# Side-chain swaps in a minibinder against THEM4

The target is the acyl-coenzyme A thioesterase THEM4 from a Bacteroidota bacterium.

Target sequence: MRKIINPYDTLPGSHCFGCSKQNLQGLQMEFYEEGEEIISRWTPKRAFQGYNNVLHGGIQATLMDEIASWLVYVKMLTAGVTSKLDIRYKKPVPIDQGALELRAKINEVKRNLVFISIVLYDAEKNLCSQAEAVFFTYSREYSQKHLGYPENPNLYEEEA

Starting minibinder: NRELERMMRRLEELSDALNELMHELAMDYLDAMDRGDEEMERRLDRAMDAVDEAMMEVSAMKAMVAALMQ

Predicted complex (target, then binder):
């Protein structure tokens, strides 16, 4: 399992709600690759609750959208935009039990469309929600010019 | 060379426009898939093929202009 480098963390003005360490009000997600999957372990904060002790469904949607975006970044080597996010909420997610685990993988690539499955487990390994996402991918040149995709991406941290 | 730089800018604009058109066609393609409209899927698939071919030709033209700028 390899930790994915966020190349935007060192850039001034980086404020992505999902992954930027410079956005103190955001989710500050981190990502790992394991085989076909991208994995994120994320600890809820009270600021993100909906009903008492329940993680807001909109925050779950943001977590799922963000891991899918990083799956495209790493596996397709370009940037894309969300075309569709279809979420099924199966169980409430408590915010007081520790880190969640999200996993995302590509099911199919059809032209510029990438079909993605995402699952979210709570700290006790219960499947709480799942999603099917569709991302549209731009050419790498377009994504570098308009979406900030790095020219020479350094995808993974080296092991010590 | 100013003329080659202008040509490159025009090719970049065309490349951007083709990428944006591909996005629009892909959204229509996804909508057709969701409603089961197989005839529209096939028509859009052909249109997207044509845009892909155009993008490849623009890329080749950009490479030629870039080589002349050396």
């Amino acid at each position: 399992m390899r930790k994915i480098i966020n190349p935007y963390d060192t850039l001034p003005g980086s404020h992505c709600f999902g992954c930027s360490k410079q956005n103190l009000q955001g989710l500050q997600m981190e990502f790992y690759e394991e085989g076909e999957e991208i994995i994120s372990r994320w600890t809820p904060k009270r600021a993100f609750q909906g009903y008492n002790n329940v993680l807001h469904g909109g925050i779950q949607a943001t977590l799922m959208d963000e891991i899918a975006s990083w799956l495209v970044y790493v596996k397709m080597l370009t940037a894309g935009v969300t075309s569709k996010l279809d979420i099924r909420y199966k169980k409430p997610v408590p915010i007081d039990q520790g880190a969640l685990e999200l996993r995302a993988k590509i099911n199919e690539v059809k032209r510029n469309l990438v079909f993605i499955s995402i699952v979210l487990y709570d700290a006790e390994k219960n499947l709480c929600s799942q999603a099917e996402a569709v991302f549209f991918t731009y050419s790498r040149e377009y994504s570098q010019k308009h979406l900030g995709y790095p020219e020479n991406p350094n995808l993974y941290e080296e092991e010590a | 060379n100013r003329e080659l730089e202008r040509m490159m800018r025009r090719l970049e604009e065309l490349s951007d426009a083709l990428n944006e058109l591909m996005h629009e066609l892909a959204m229509d393609y996804l909508d057709a898939m969701d409603r089961g409209d197989e005839e529209m899927e096939r028509r859009l698939d052909r249109a997207m093929d044509a845009v892909d071919e155009a993008m490849m030709e623009v890329s080749a033209m950009k490479a030629m202009v870039a080589a002349l700028m050396q």

All structures and binding effects described here come from computation, not measurement.

## K62->Q

K62, on the binder's second helix, forms a salt bridge with target E141. All told, the K62->Q mutant is predicted to bind about as well as the starting design. Glutamine only grazes E141, so the bridge seems dispensable. We keep the starting design.

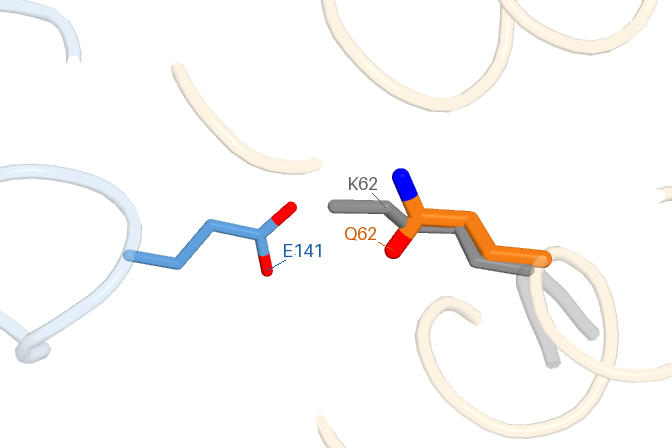
K62->Q beside target E141, with the old side chain gray, the new one orange and the target blue. Here and below, any dashes link polar atoms that lie close in one sampled model; the text counts only contacts that most of the models share.

## E20->A/H23->F

On the binder's first helix, E20 hydrogen-bonds to target Y142, while H23 lies against target F136 and hydrogen-bonds to Y138. Here's the takeaway: predicted binding deteriorates. Phenylalanine keeps the F136 contact, but both hydrogen bonds go, as do those from binder N19 to target S139. This aromatic patch seems to need polar partners too.

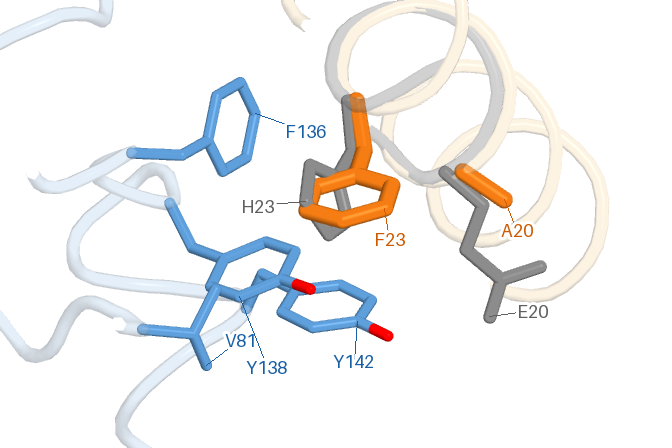
E20->A/H23->F with target F136, Y138 and Y142.

## D45->N

Binder D45 makes a salt bridge with target R111. D45->N probably makes no difference to modelled binding. Asparagine hardly reaches the arginine, but binder D49 and D52 also pair with it and may cover the loss.

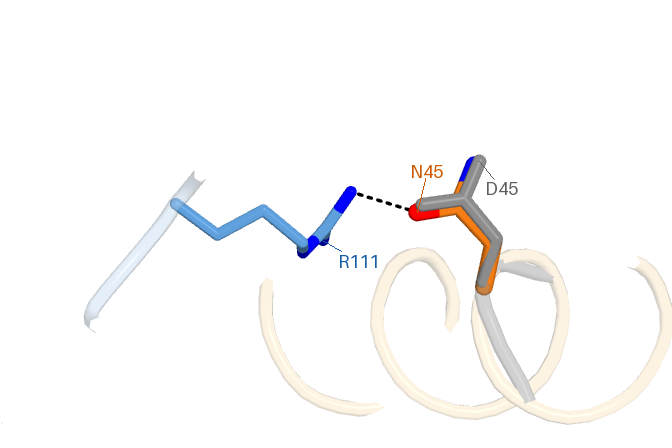
D45->N beside target R111.

## N19->D/M22->K

Binder N19 hydrogen-bonds to target S139, including its backbone, and binder M22 rests on target F136. Per the model, the pair probably leaves recognition intact. Aspartate preserves the S139 bonds. Lysine trades F136 for a hydrogen bond to target N112 and approaches the like charge of R111, so gains and losses may cancel.

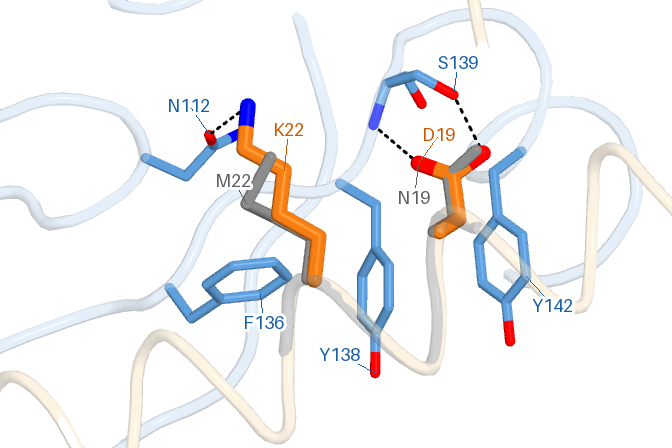
N19->D/M22->K with target N112, F136 and S139.

## A26->I/D52->Y

Binder A26 tucks against target L113 and F136, and binder D52 pairs with target R111. As a result of these swaps, predicted affinity falls sharply. No reliable bound arrangement emerges, so there are no contacts to interpret. Crowding at position 26 is plausible, as is a cost for replacing the acid at 52.

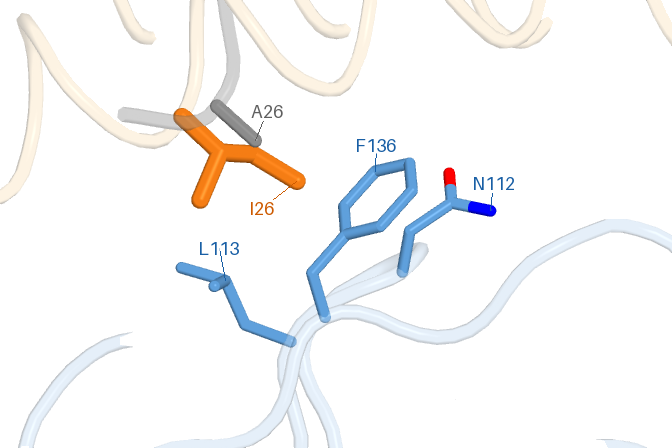
A26->I with target N112, L113 and F136.

## D16->L

Binder D16 lies against target Y142, forms a salt bridge with K145 and hydrogen-bonds to H146. Incorporating D16->L is expected to reduce affinity greatly. Leucine retains only the Y142 contact, and binder N19 and E20 lose their hydrogen bonds to the target too. The acid probably anchors this whole polar stretch.

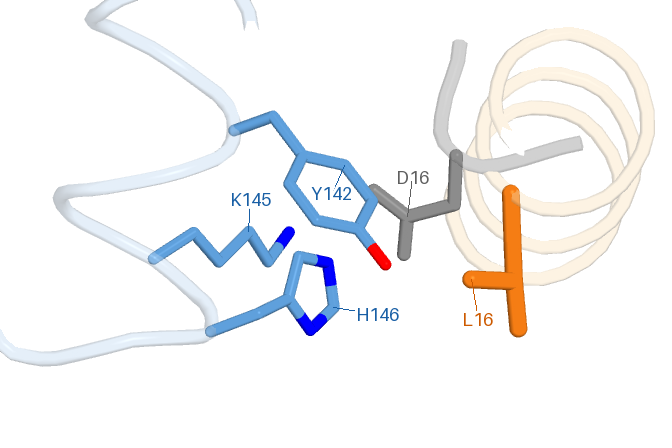
D16->L with target Y142, K145 and H146.

## D16->E/N19->D

Binder D16 holds target K145 and H146, while binder N19 engages target S139. All told, this mutant binds much as before in the prediction. Both new side chains reproduce the old contacts. Set beside the leucine result, this suggests that the carboxylate at 16 matters more than its exact reach.

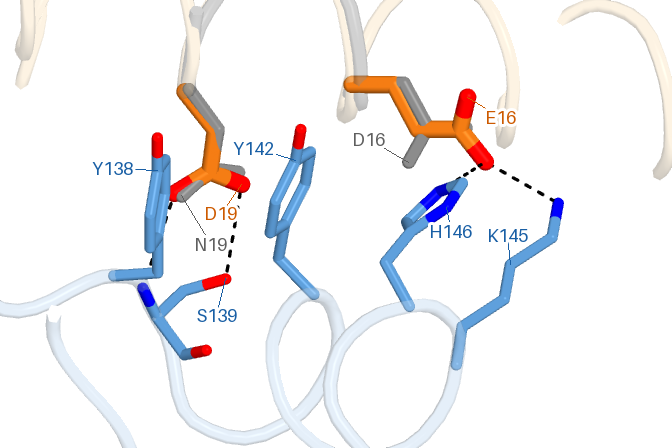
D16->E/N19->D with target S139, Y142, K145 and H146.

## E12->G/L30->P

Binder E12 sits near the like-charged target E141, and binder L30 touches target V134. The takeaway here is that computed binding weakens. Proline contacts target L113 instead, while binder A26 and M27 lose their contacts with target L113 and S83, respectively. Glycine and proline both tend to destabilize helices, which may outweigh any relief of charge repulsion.

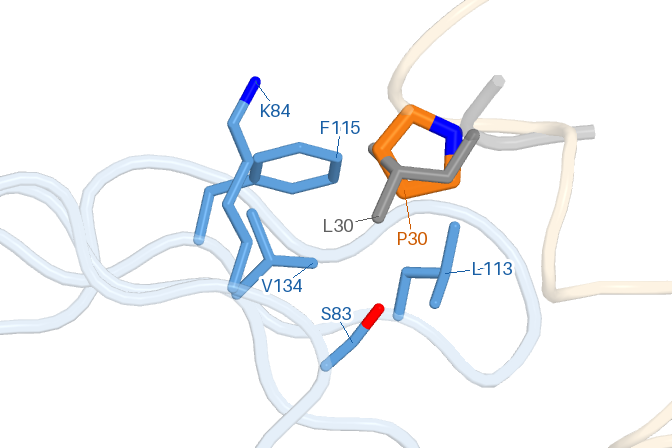
L30->P with target S83, L113 and V134.

## N19->E/D34->E

Binder N19 bonds to target S139, and binder D34 pairs with target K84. N19->E/D34->E probably improves binding, by the model's estimate. E19 keeps the S139 bonds, and E34 adds packing against K84 to its salt bridge, although a few contacts elsewhere drop away. The longer side chains may reach their partners more comfortably, but neither swap can be credited alone. This becomes the best design so far, and both swaps carry forward.

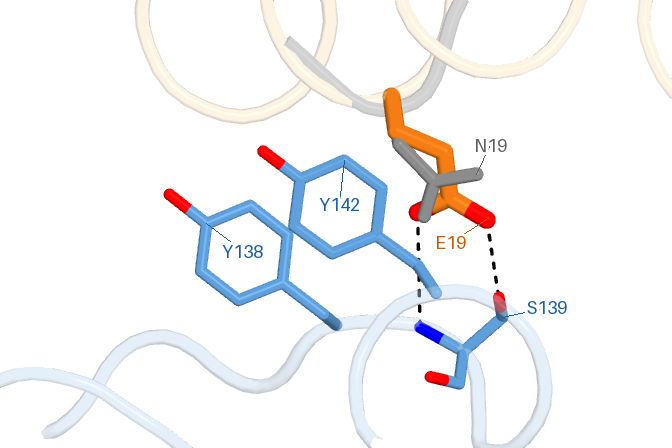
N19->E with target Y138, S139 and Y142.

## D16->F/E19->I

Binder D16 and E19 supply the polar links to target K145, H146 and S139. Per the model, these swaps probably impair recognition relative to the best design so far. Both new residues find packing around target Y142, but their predecessors' salt bridge and hydrogen bonds disappear. Nonpolar contact apparently cannot fully replace them.

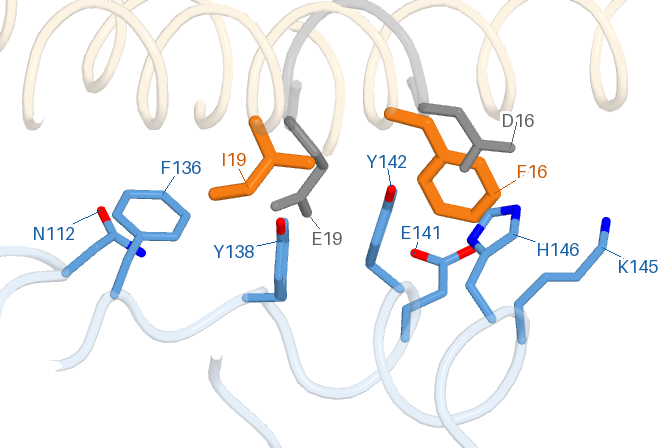
D16->F/E19->I with target F136, Y138, Y142, K145 and H146.

## E12->R/L30->H

In the best design so far, E12 merely brushes target K145, and binder L30 rests on target F115 and V134. With these swaps, expected affinity decreases. R12 stays peripheral. Histidine keeps leucine's partners and adds target L113, while binder M27 loses target S83. A polar ring may suit this hydrophobic patch poorly, though the arginine could contribute too.

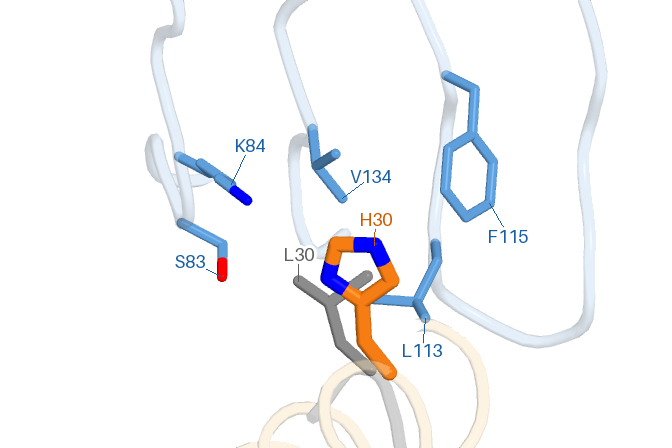
L30->H with target L113, F115 and V134.

## E19->N/H23->D

Binder E19 bonds to target S139, and binder H23 spans target F136 and Y138. Incorporating this pair is predicted to cut affinity severely. The binder can no longer be placed with confidence. Because the starting design accommodates N19, suspicion falls mainly on D23, a short, charged group facing aromatic rings.

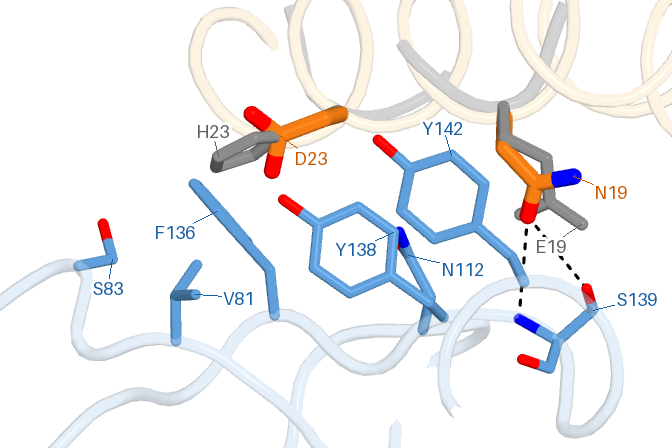
E19->N/H23->D with target F136, Y138 and S139.

## E13->D

Binder E13 has no consistent partner on the target. All told, the E13->D mutant is computed to bind about as well as the best design so far. Aspartate finds no partner either, which probably explains the indifference.

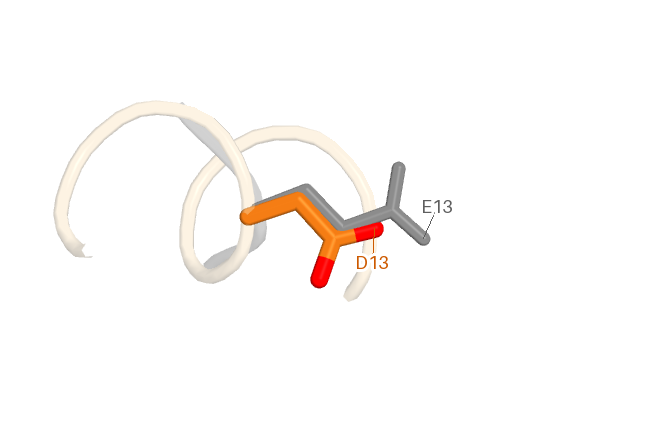
E13->D, with no target residue near enough to draw.

## M48->E

Binder M48 leans on target R111. The takeaway for M48->E is that predicted binding holds steady. Glutamate keeps that contact and adds a salt bridge, but the arginine already has acidic partners, so another may offer little. Methionine stays.

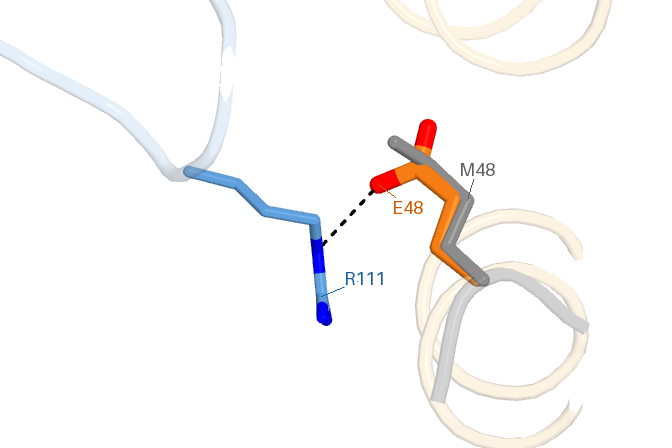
M48->E beside target R111.

## L14->R

Binder L14, on the first helix, makes no lasting contact with the target. L14->R probably improves modelled binding. Arginine makes none either, so its contacts do not explain the gain; an effect on the binder's own helices or overall charge is conceivable. This is now the best design so far, and R14 carries forward.

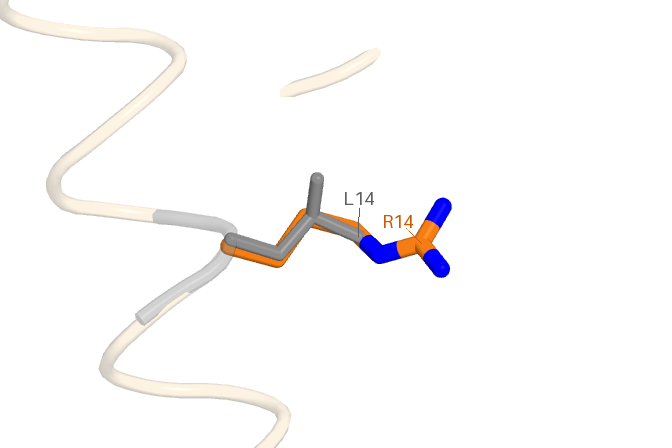
L14->R, with no target residue near enough to draw.

## E13->D/D45->N

Binder E13 lies off the interface, while D45 pairs with target R111. Per the model, the combination probably leaves recognition intact, as each swap does separately. N45 now hydrogen-bonds to R111, perhaps replacing part of the bridge. Binder Y29 and M33 lose some packing without evident cost.

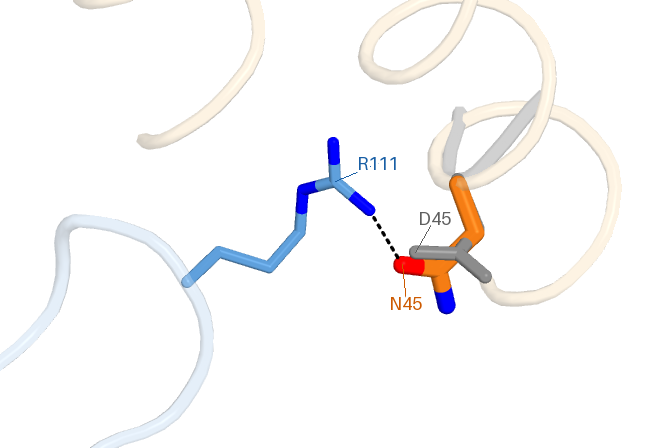
D45->N beside target R111.

## E19->K/K62->V

Binder E19 hydrogen-bonds to target S139, and binder K62 bridges to target E141. As a result of these swaps, computed affinity drops steeply. K19 touches only target Y142, binder E20 loses its hydrogen bond to that tyrosine, and V62 has no steady partner. Since K62->Q gives up the bridge harmlessly, the likelier cause is K19, whose amino group cannot accept hydrogen bonds as glutamate does.

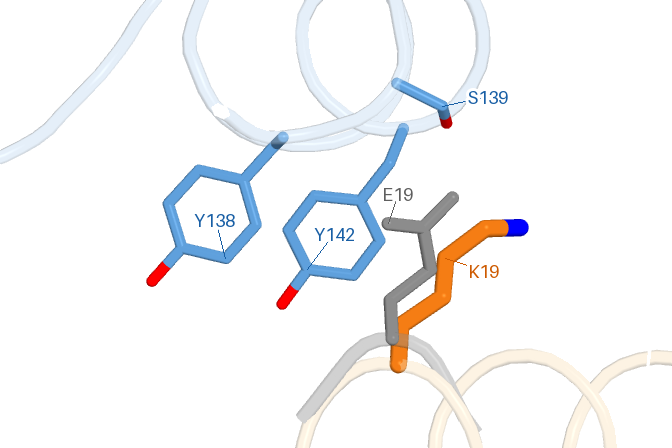
E19->K with target Y138, S139 and Y142.

## A26->Y/K62->H

Binder A26 sets its methyl group against target L113 and F136, while binder K62 pairs with target E141. Incorporating these swaps is expected to reduce affinity greatly. Histidine loses the bridge, while tyrosine keeps alanine's partners and adds hydrogen bonds to target R111 and N112. Those contacts alone do not explain the drop. As with isoleucine, bulk at 26 may keep the helix from seating well, though neither swap is tested alone.

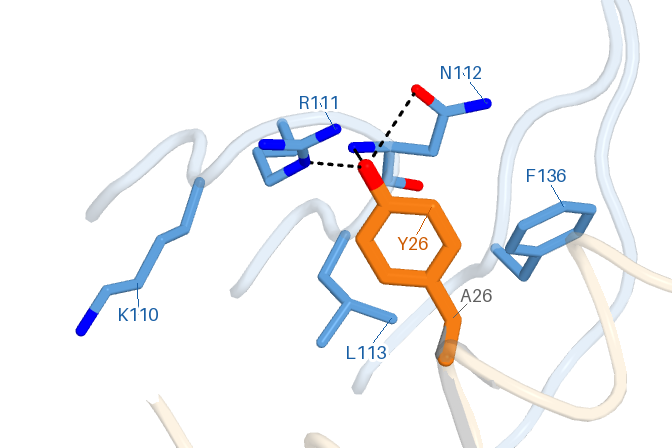
A26->Y with target R111, N112, L113 and F136.

## L14->R/N19->E/D34->E and what the target wants

The best design overall carries L14->R/N19->E/D34->E. It is predicted to bind better than the starting design, with a confidently modelled interface.

Final sequence: NRELERMMRRLEERSDALEELMHELAMDYLDAMERGDEEMERRLDRAMDAVDEAMMEVSAMKAMVAALMQ

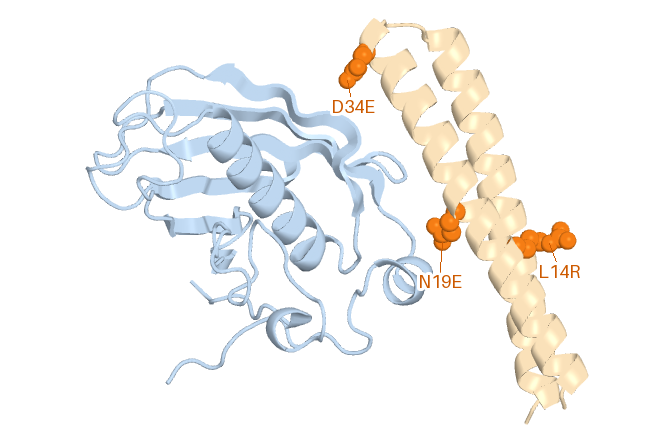
The final complex, with the target pale blue, the binder pale orange and the side chains from L14->R/N19->E/D34->E as orange spheres.

The predictions favor a first helix that offers a polar stretch followed by a hydrophobic one. Binder position 16 wants an acid for target K145 and H146. Position 19 wants a hydrogen-bond acceptor for target S139, and does best as glutamate alongside binder E34, which meets target K84. Binder E20 and H23 are worth keeping for their bonds to target Y142 and Y138. Further along, a small residue at 26 and a helix-friendly hydrophobic one at 30 suit the target's L113, F115, V134 and F136. Arginine at binder position 14 is favored for reasons that remain unclear.

On the second helix, binder D45, D49 and D52 surround target R111. An extra acid at 48 brings no predicted gain, and the salt bridge from either 45 or 62 can be spared. Although much of the evidence comes from paired swaps, the predictions argue against hydrophobic replacements in the polar stretch, lysine at 19, aspartate at 23, bulk at 26, and proline or histidine at 30.